User: A tryptophan sits on a loop in the site I am looking at. The target is a small ubiquitin-related modifier from Fabales, and the binder is a 78-residue minibinder.

Target: MATNSGPSQRDSTDEAAKINLKVKGQDGHGLFFRIKRDTQLMKLMTAFCERKETDYWSTRFLYNGQRITGKLTPDQLDMENGDEIDAMTYQTGGGCKILYCKASWHVKCI

Starting binder: PSELSEEQLQKLFEFVMQEVGQDADDFLKKNKGSLSIEELVKAFKDFLKKNGYEEMLKMLAKKFGEKNLDKILKLIIQ

Folding the sequences together gives this model.
Amino acid sequence: MATNSGPSQRDSTDEAAKINLKVKGQDGHGLFFRIKRDTQLMKLMTAFCERKETDYWSTRFLYNGQRITGKLTPDQLDMENGDEIDAMTYQTGGGCKILYCKASWHVKCI
Amino acid sequence: PSELSEEQLQKLFEFVMQEVGQDADDFLKKNKGSLSIEELVKAFKDFLKKNGYEEMLKMLAKKFGEKNLDKILKLIIQ
């Protein structure tokens, strides 16, 4: 009887506010995740990379064609249950190596 | 945690710049020329924590070490 003195039920409401998201890799196979709407997507992104055995630090994630970062939450992006995220992992020897060799940053900071 | 090779440092630098580049540019515009590099790194780390990067910073520190994290942030600020 004694739990009515505060917002003790907020966690149960947060549990009920979870959504299912599909993360689709470059191989066309998707994985499904269920997370709270206020959880940073980095948790989902790292879990995806762990299951796919890909390097999180080399992977980009897109939502509705927009690049999203791990700091964002489903609430901040107004995601809904069943939404999809695309994951794209850079490959060594990819065609964009010239872009990543912007020597001004590397030379300046090394 | 050991020191990263130059190749590992380059790749990590690129990832972090892709994640924080917009916020890093905003930070530098507000603080350019006003602090030493060491002061800028400390202020930048605090700025990133306030702007939703705390979990990323913790993962970087855990996986690569605080020394490598500070090195990356210093590279971004310079």

How do they meet?

Advisor: That tryptophan, target W57, touches binder L12 and F15 from helix 1, and M59, L60 and F64 from helix 3. Other binder residues lie against target M42 and W105 or make polar contacts with target R67 and K71. None of these binders has been made or assayed, so every structure and outcome is a prediction.

User: Binder F15 rests on target Y56 and W57, and the backbone of binder loop residue G52 hydrogen-bonds to target Q40. What does F15L+G52Y do?

Advisor: The modelled interface deteriorates, and the candidate has no reliable placement. Leucine may cover the aromatic pair less well, or the loop may need glycine's flexibility, but the two mutations cannot be judged separately.

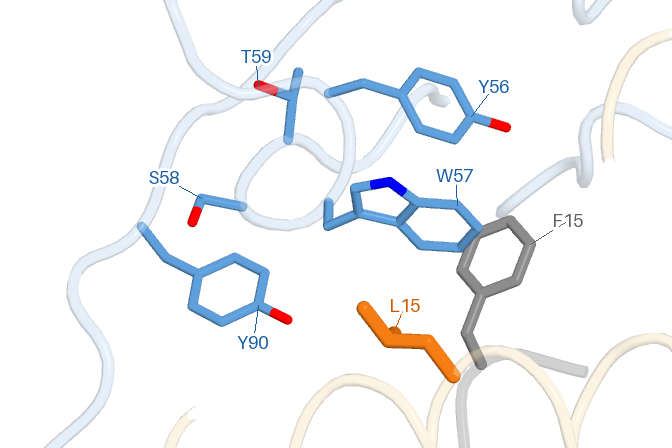
F15L is shown with the old side chain in gray, the new one in orange, and target residues, including Y56 and W57, in blue. The close-ups each come from a single predicted structure, whose polar contacts are dashed; only those that persist from model to model count as bonds in the text.

User: In binder helix 1, Q18 lies against target R67 and hydrogen-bonds to it. What about Q18K?

Advisor: It is expected to hurt. The binding geometry is uncertain, but putting a positive charge beside an arginine plausibly trades a hydrogen bond for repulsion.

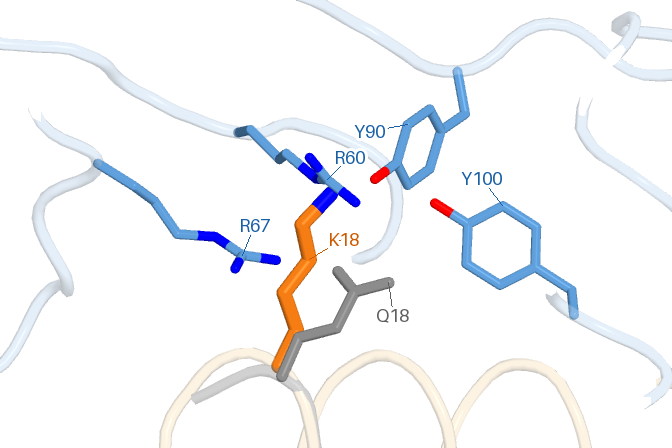
Q18K is overlaid on the parent's pose near target R60, R67, Y90 and Y100.

User: And F15R, at the binder position against target Y56 and W57?

Advisor: It comes out about level, so the parent stays. The binder shifts, and R15 still touches both rings while hydrogen-bonding to the backbone of target T59. Binder E19 gains a hydrogen bond to target Y56, and binder K63 forms a salt bridge with target D55 and leans on W57. Repulsion between R15 and nearby target R67 may offset these gains.

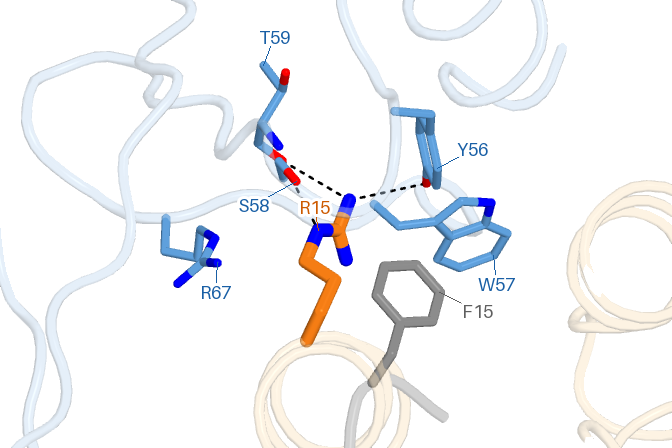
F15R appears with target Y56, W57, T59 and R67.

User: Binder M56 in helix 3 contacts target M42, while L75 in helix 4 grazes target I110. How does M56Y+L75F fare?

Advisor: This candidate falls behind in the prediction, with no dependable pose. Rigid rings may fit poorly where aliphatic side chains sit, though either mutation could be responsible.

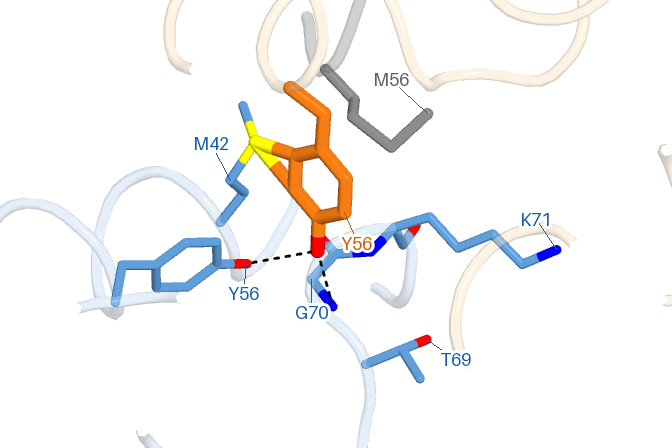
M56Y is drawn with target M42, Y56 and K71.

User: M59L changes a helix 3 residue that touches target M42, T46 and W57. What happens?

Advisor: The computed result is essentially unchanged, and the mutation is not kept. In a shifted pose, L59 touches target M42, T46 and Y56. Binder F13 meets target Y100, binder K63 meets W57, and binder Q78 makes a backbone hydrogen bond to target K102, but Q18 stops packing against target R67. Leucine seems an adequate hydrophobic substitute.

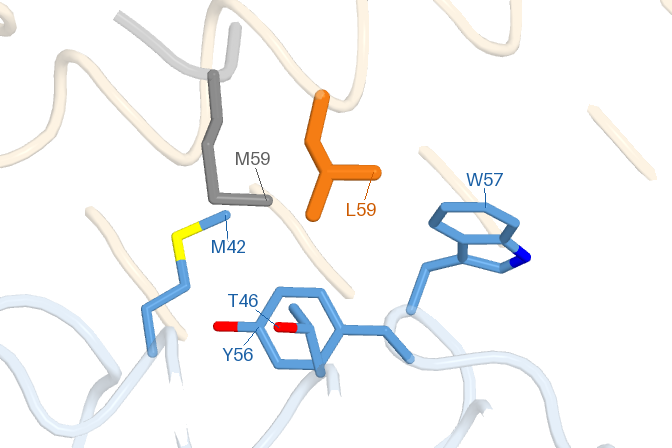
M59L is shown among target M42, T46, Y56 and W57.

User: Binder E19 in helix 1 lies on target T69 and hydrogen-bonds to the backbone of G70. What about E19Y+L75S, which also changes the light contact with target I110?

Advisor: The pair is computed to be unfavorable, and its contacts cannot be read with confidence. Tyrosine may lose the backbone bond, or serine may remove hydrophobic support from helix 4.

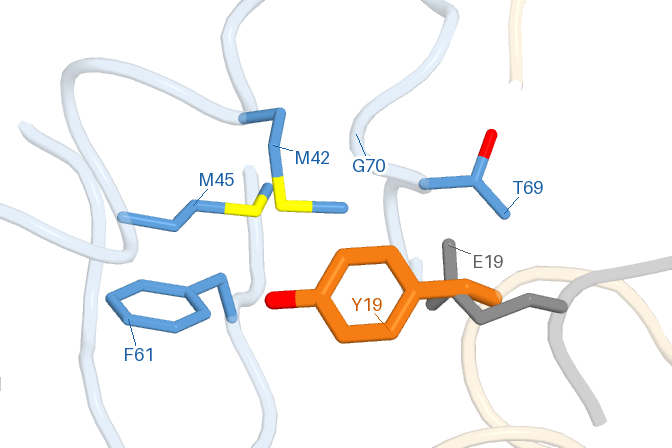
E19Y appears with target M42, F61, T69 and G70.

User: Binder F15 and L60 both touch target W57. What does F15L+L60V give?

Advisor: It comes out behind the parent, without a well-defined pose. Shrinking both side chains could leave the tryptophan poorly covered, although neither mutation is isolated here.

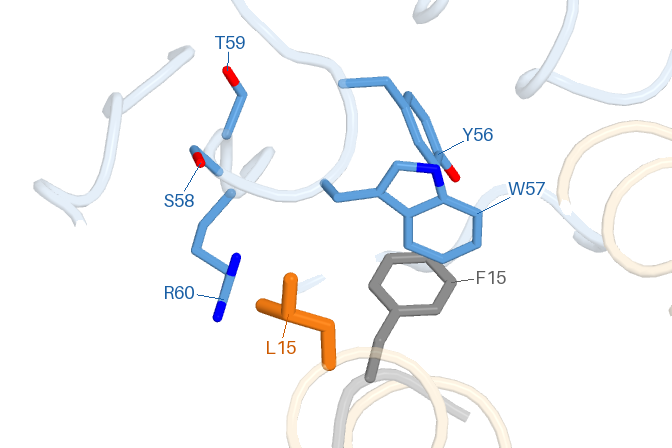
F15L is drawn beside target Y56, W57, S58, T59 and R60.

User: Y53 in binder helix 3 lies along target K71. How about Y53A?

Advisor: The modelled interface deteriorates, and the placement becomes unclear. A tyrosine ring can shelter the hydrocarbon stem of a lysine, which alanine is probably too small to do.

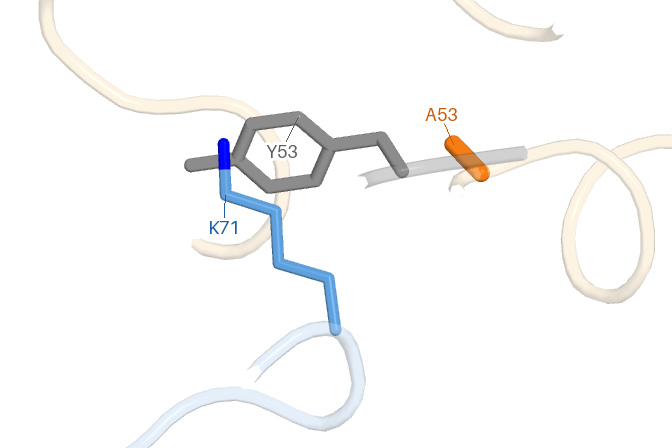
Y53A is shown with target K71.

User: Binder D23, in helix 1, forms a salt bridge with that same lysine. What does D23E do?

Advisor: The mutation is expected to hurt, and no trustworthy pose emerges. Since the charge is preserved, the extra methylene may misplace the carboxylate or make it costlier to hold still.

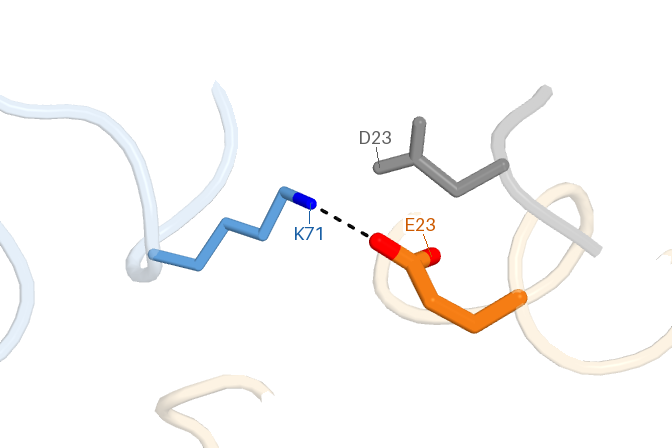
D23E is shown with target K71.

User: K63 in binder helix 3 only brushes target W57. And K63M?

Advisor: That is computed to be unfavorable, with the binding arrangement unresolved. The parent's faint contact does not explain the result.

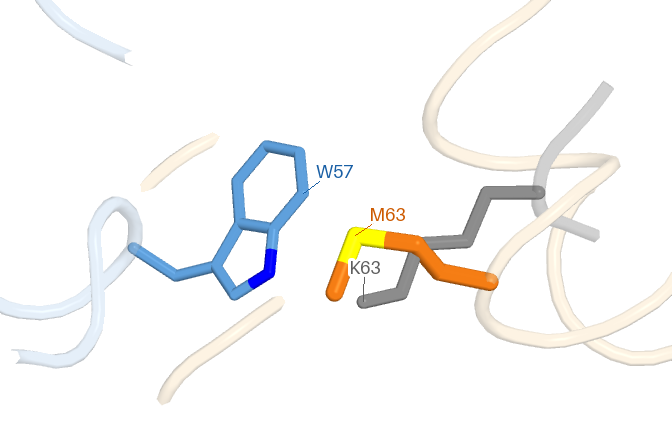
K63M appears beside target W57.

User: What about M56K+L60T, where binder M56 touches target M42 and L60 touches target W57?

Advisor: The prediction puts it behind and settles on no clear pose. Both mutations bring polar groups to hydrophobic contacts, where shedding water is probably costly, but their separate effects are unknown.

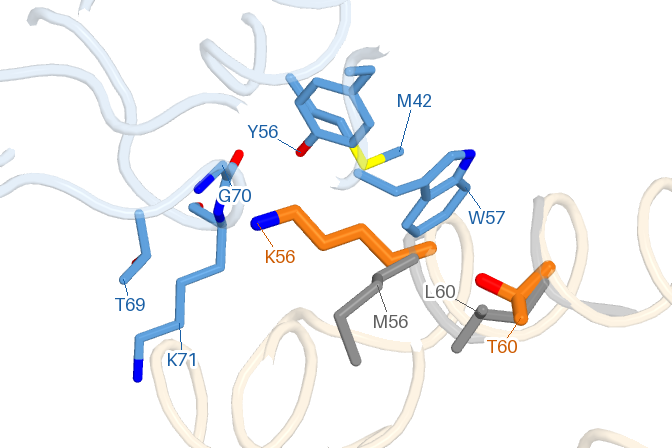
M56K+L60T is overlaid on the parent's pose near target M42, Y56 and W57.

User: Back at the binder's contact with target T69 and G70, how does E19K do?

Advisor: The modelled interface deteriorates, leaving the new contacts uncertain. Lysine cannot accept a hydrogen bond as glutamate does, and its charge may be unwelcome near target R67 and K71.

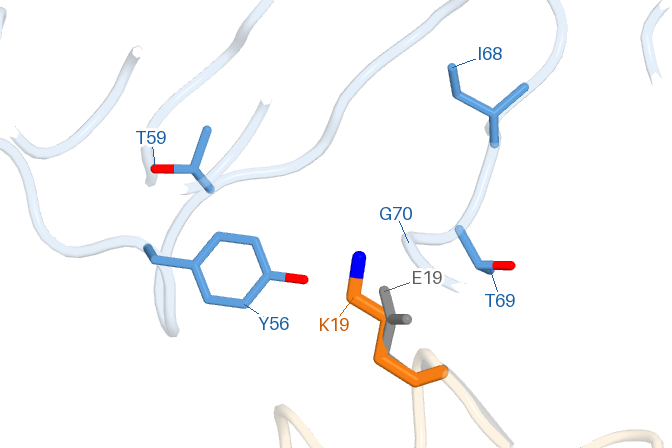
E19K is overlaid on the parent's pose near target Y56, T69 and G70.

User: And E19L, against the same target residues?

Advisor: It is expected to hurt too, again with no reliable pose. Leucine adds no positive charge, so repulsion cannot be the whole explanation. Loss of the carboxylate is a likely cause shared by all the E19 candidates.

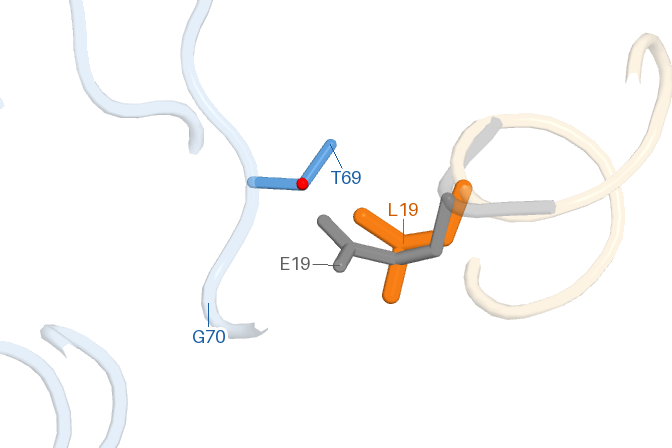
E19L is overlaid on the parent's pose beside target T69 and G70.

User: What does L75V do alone, given that binder L75 hardly reaches target I110?

Advisor: It comes out behind in the prediction and cannot be placed confidently. Target contacts offer little explanation. Leucine may support the binder's own fold, and valine is generally less suited to a helix.

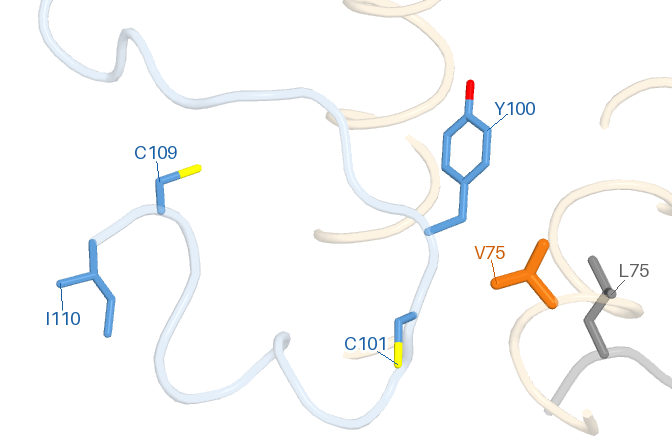
L75V is drawn with target Y100, C101, C109 and I110.

User: How about M59V, at the binder position facing target M42, T46 and W57?

Advisor: Valine is computed to be unfavorable, and the pose is in doubt. Since leucine is tolerated here, the shorter, beta-branched valine probably lacks the reach or shape to span this patch.

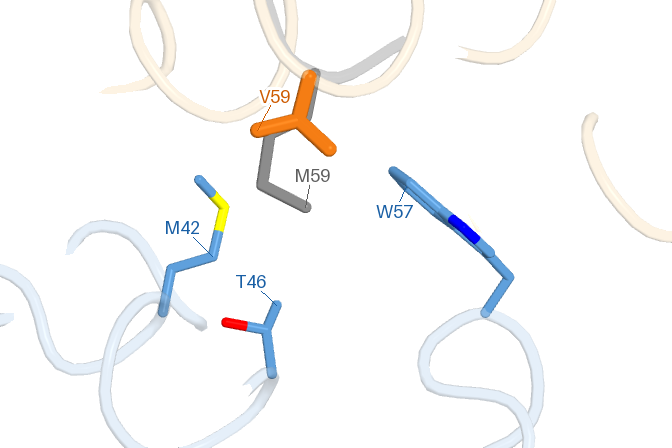
M59V is overlaid on the parent's pose near target M42, T46 and W57.

User: E14 in binder helix 1 has no consistent target contact. What does E14H do?

Advisor: The modelled interface improves, and this candidate becomes the parent. H14 has no consistent contact either, but the binder shifts, bringing its Q10 against target I98 and its M17 against target K102. The benefit may be indirect, as contacts at the mutated position do not account for it.

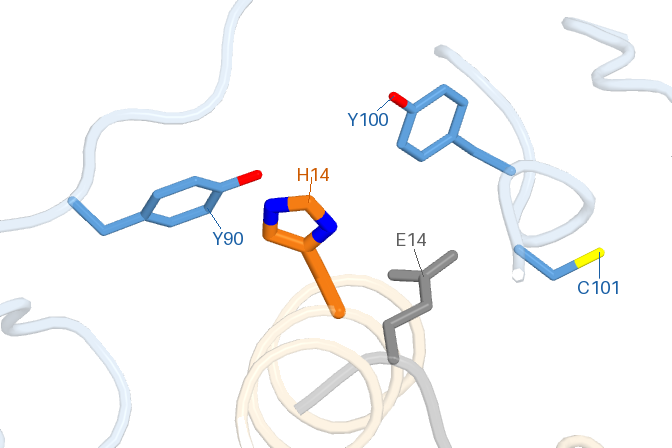
E14H appears with target Y90, Y100 and C101.

User: In this parent, F13 of helix 1 rests on target Y100. What about F13A?

Advisor: It is expected to help and is carried forward with E14H. A13 only skims target W105. Binder N51 regains a backbone hydrogen bond to target K71 that the starting design also has, while Q10 leaves target I98. Removing the bulky ring may let the binder seat more comfortably.

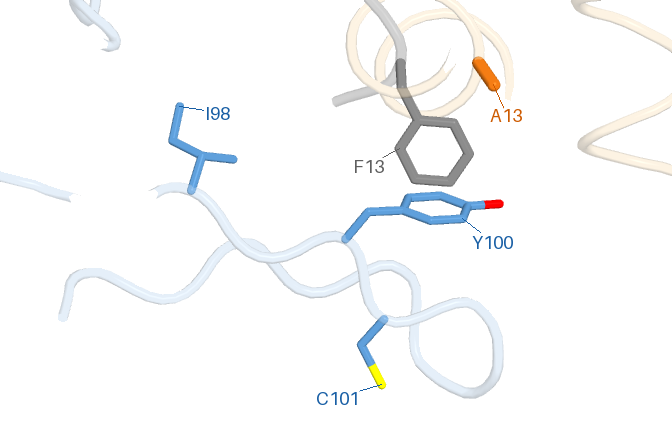
F13A is shown with target I98, Y100 and C101.

User: Binder K11 in helix 1 forms a salt bridge with target D55 and a hydrogen bond with S58, while binder M59 touches target M42, T46 and W57. How does K11H+M59L fare?

Advisor: It comes out ahead in the prediction, so both mutations join the parent. H11 gives up the salt bridge but hydrogen-bonds to target S58 and the W57 backbone, and nestles against S58 and Y90. L59 contacts target M42, Y56 and W57. Histidine's compact ring offers both packing and hydrogen bonding, which may suit this loop. M59L alone is neutral on the starting design, but neither mutation is isolated on this parent, so the credit belongs to the pair.

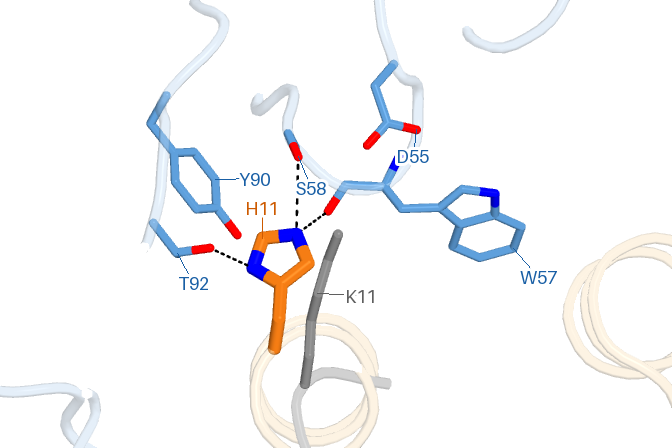
K11H is drawn with target D55, W57, S58 and Y90.

User: E39 in binder helix 2 makes no lasting contact with the target. And E39D?

Advisor: The prediction is about the same, and the parent is retained. D39 also has no steady partner, which probably explains the tolerance, although binder Q10 and M17 lose their contacts with target Y100 and W105, respectively.

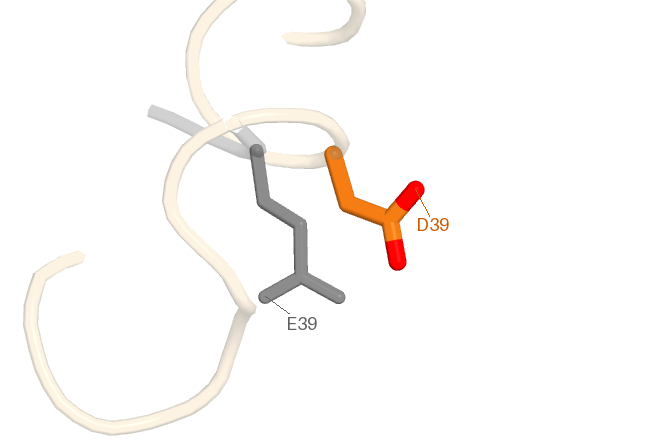
E39D is shown with no target residue near enough to draw.

User: Which design is best overall?

Advisor: The one carrying K11H+F13A+E14H+M59L, which is predicted to be far better than the start and has a confidently modelled interface.

Its sequence is: PSELSEEQLQHLAHFVMQEVGQDADDFLKKNKGSLSIEELVKAFKDFLKKNGYEEMLKLLAKKFGEKNLDKILKLIIQ

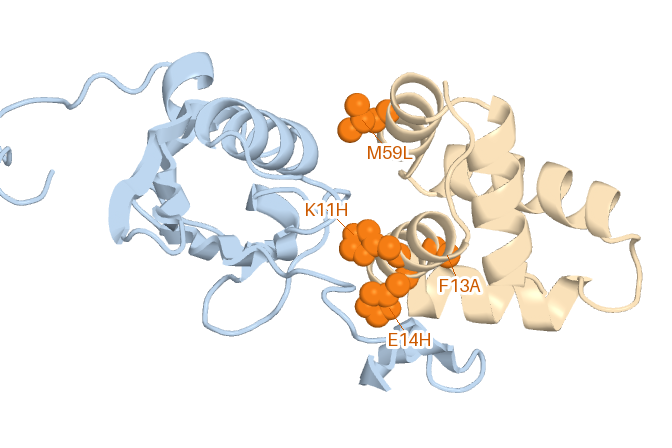
The final complex has the target in pale blue and the binder in pale orange, with the side chains of K11H+F13A+E14H+M59L as orange spheres.

User: So what does this target want from a binder?

Advisor: The predictions favor a hydrophobic cradle for target W57, Y56 and M42, built from binder L12, F15, M56, L59, L60 and F64. Position 59 takes methionine or leucine, and position 15 tolerates arginine as well as phenylalanine.

Beside that, they favor neutral or acidic partners for the target's basic residues. Binder Q18 hydrogen-bonds to R67, and in the final model E19 forms a salt bridge with R67 while holding the target's G70 backbone. Binder D23 pairs with target K71, with Y53 lying alongside.

Along helix 1, they favor alanine at 13, histidine at 14, and histidine at 11 in combination with L59. In the final model, binder H14 reaches target V107, Q10 meets target Y100, and M17 and I76 cover target W105.

The predictions disfavor lysine at binder position 18, losing the acid at 19, lengthening it at 23, alanine at 53 and valine at 59, as well as paired mutations that make the cradle smaller or more polar. They also favor keeping K63 and L75, so a faint target contact does not mean a residue is free to change.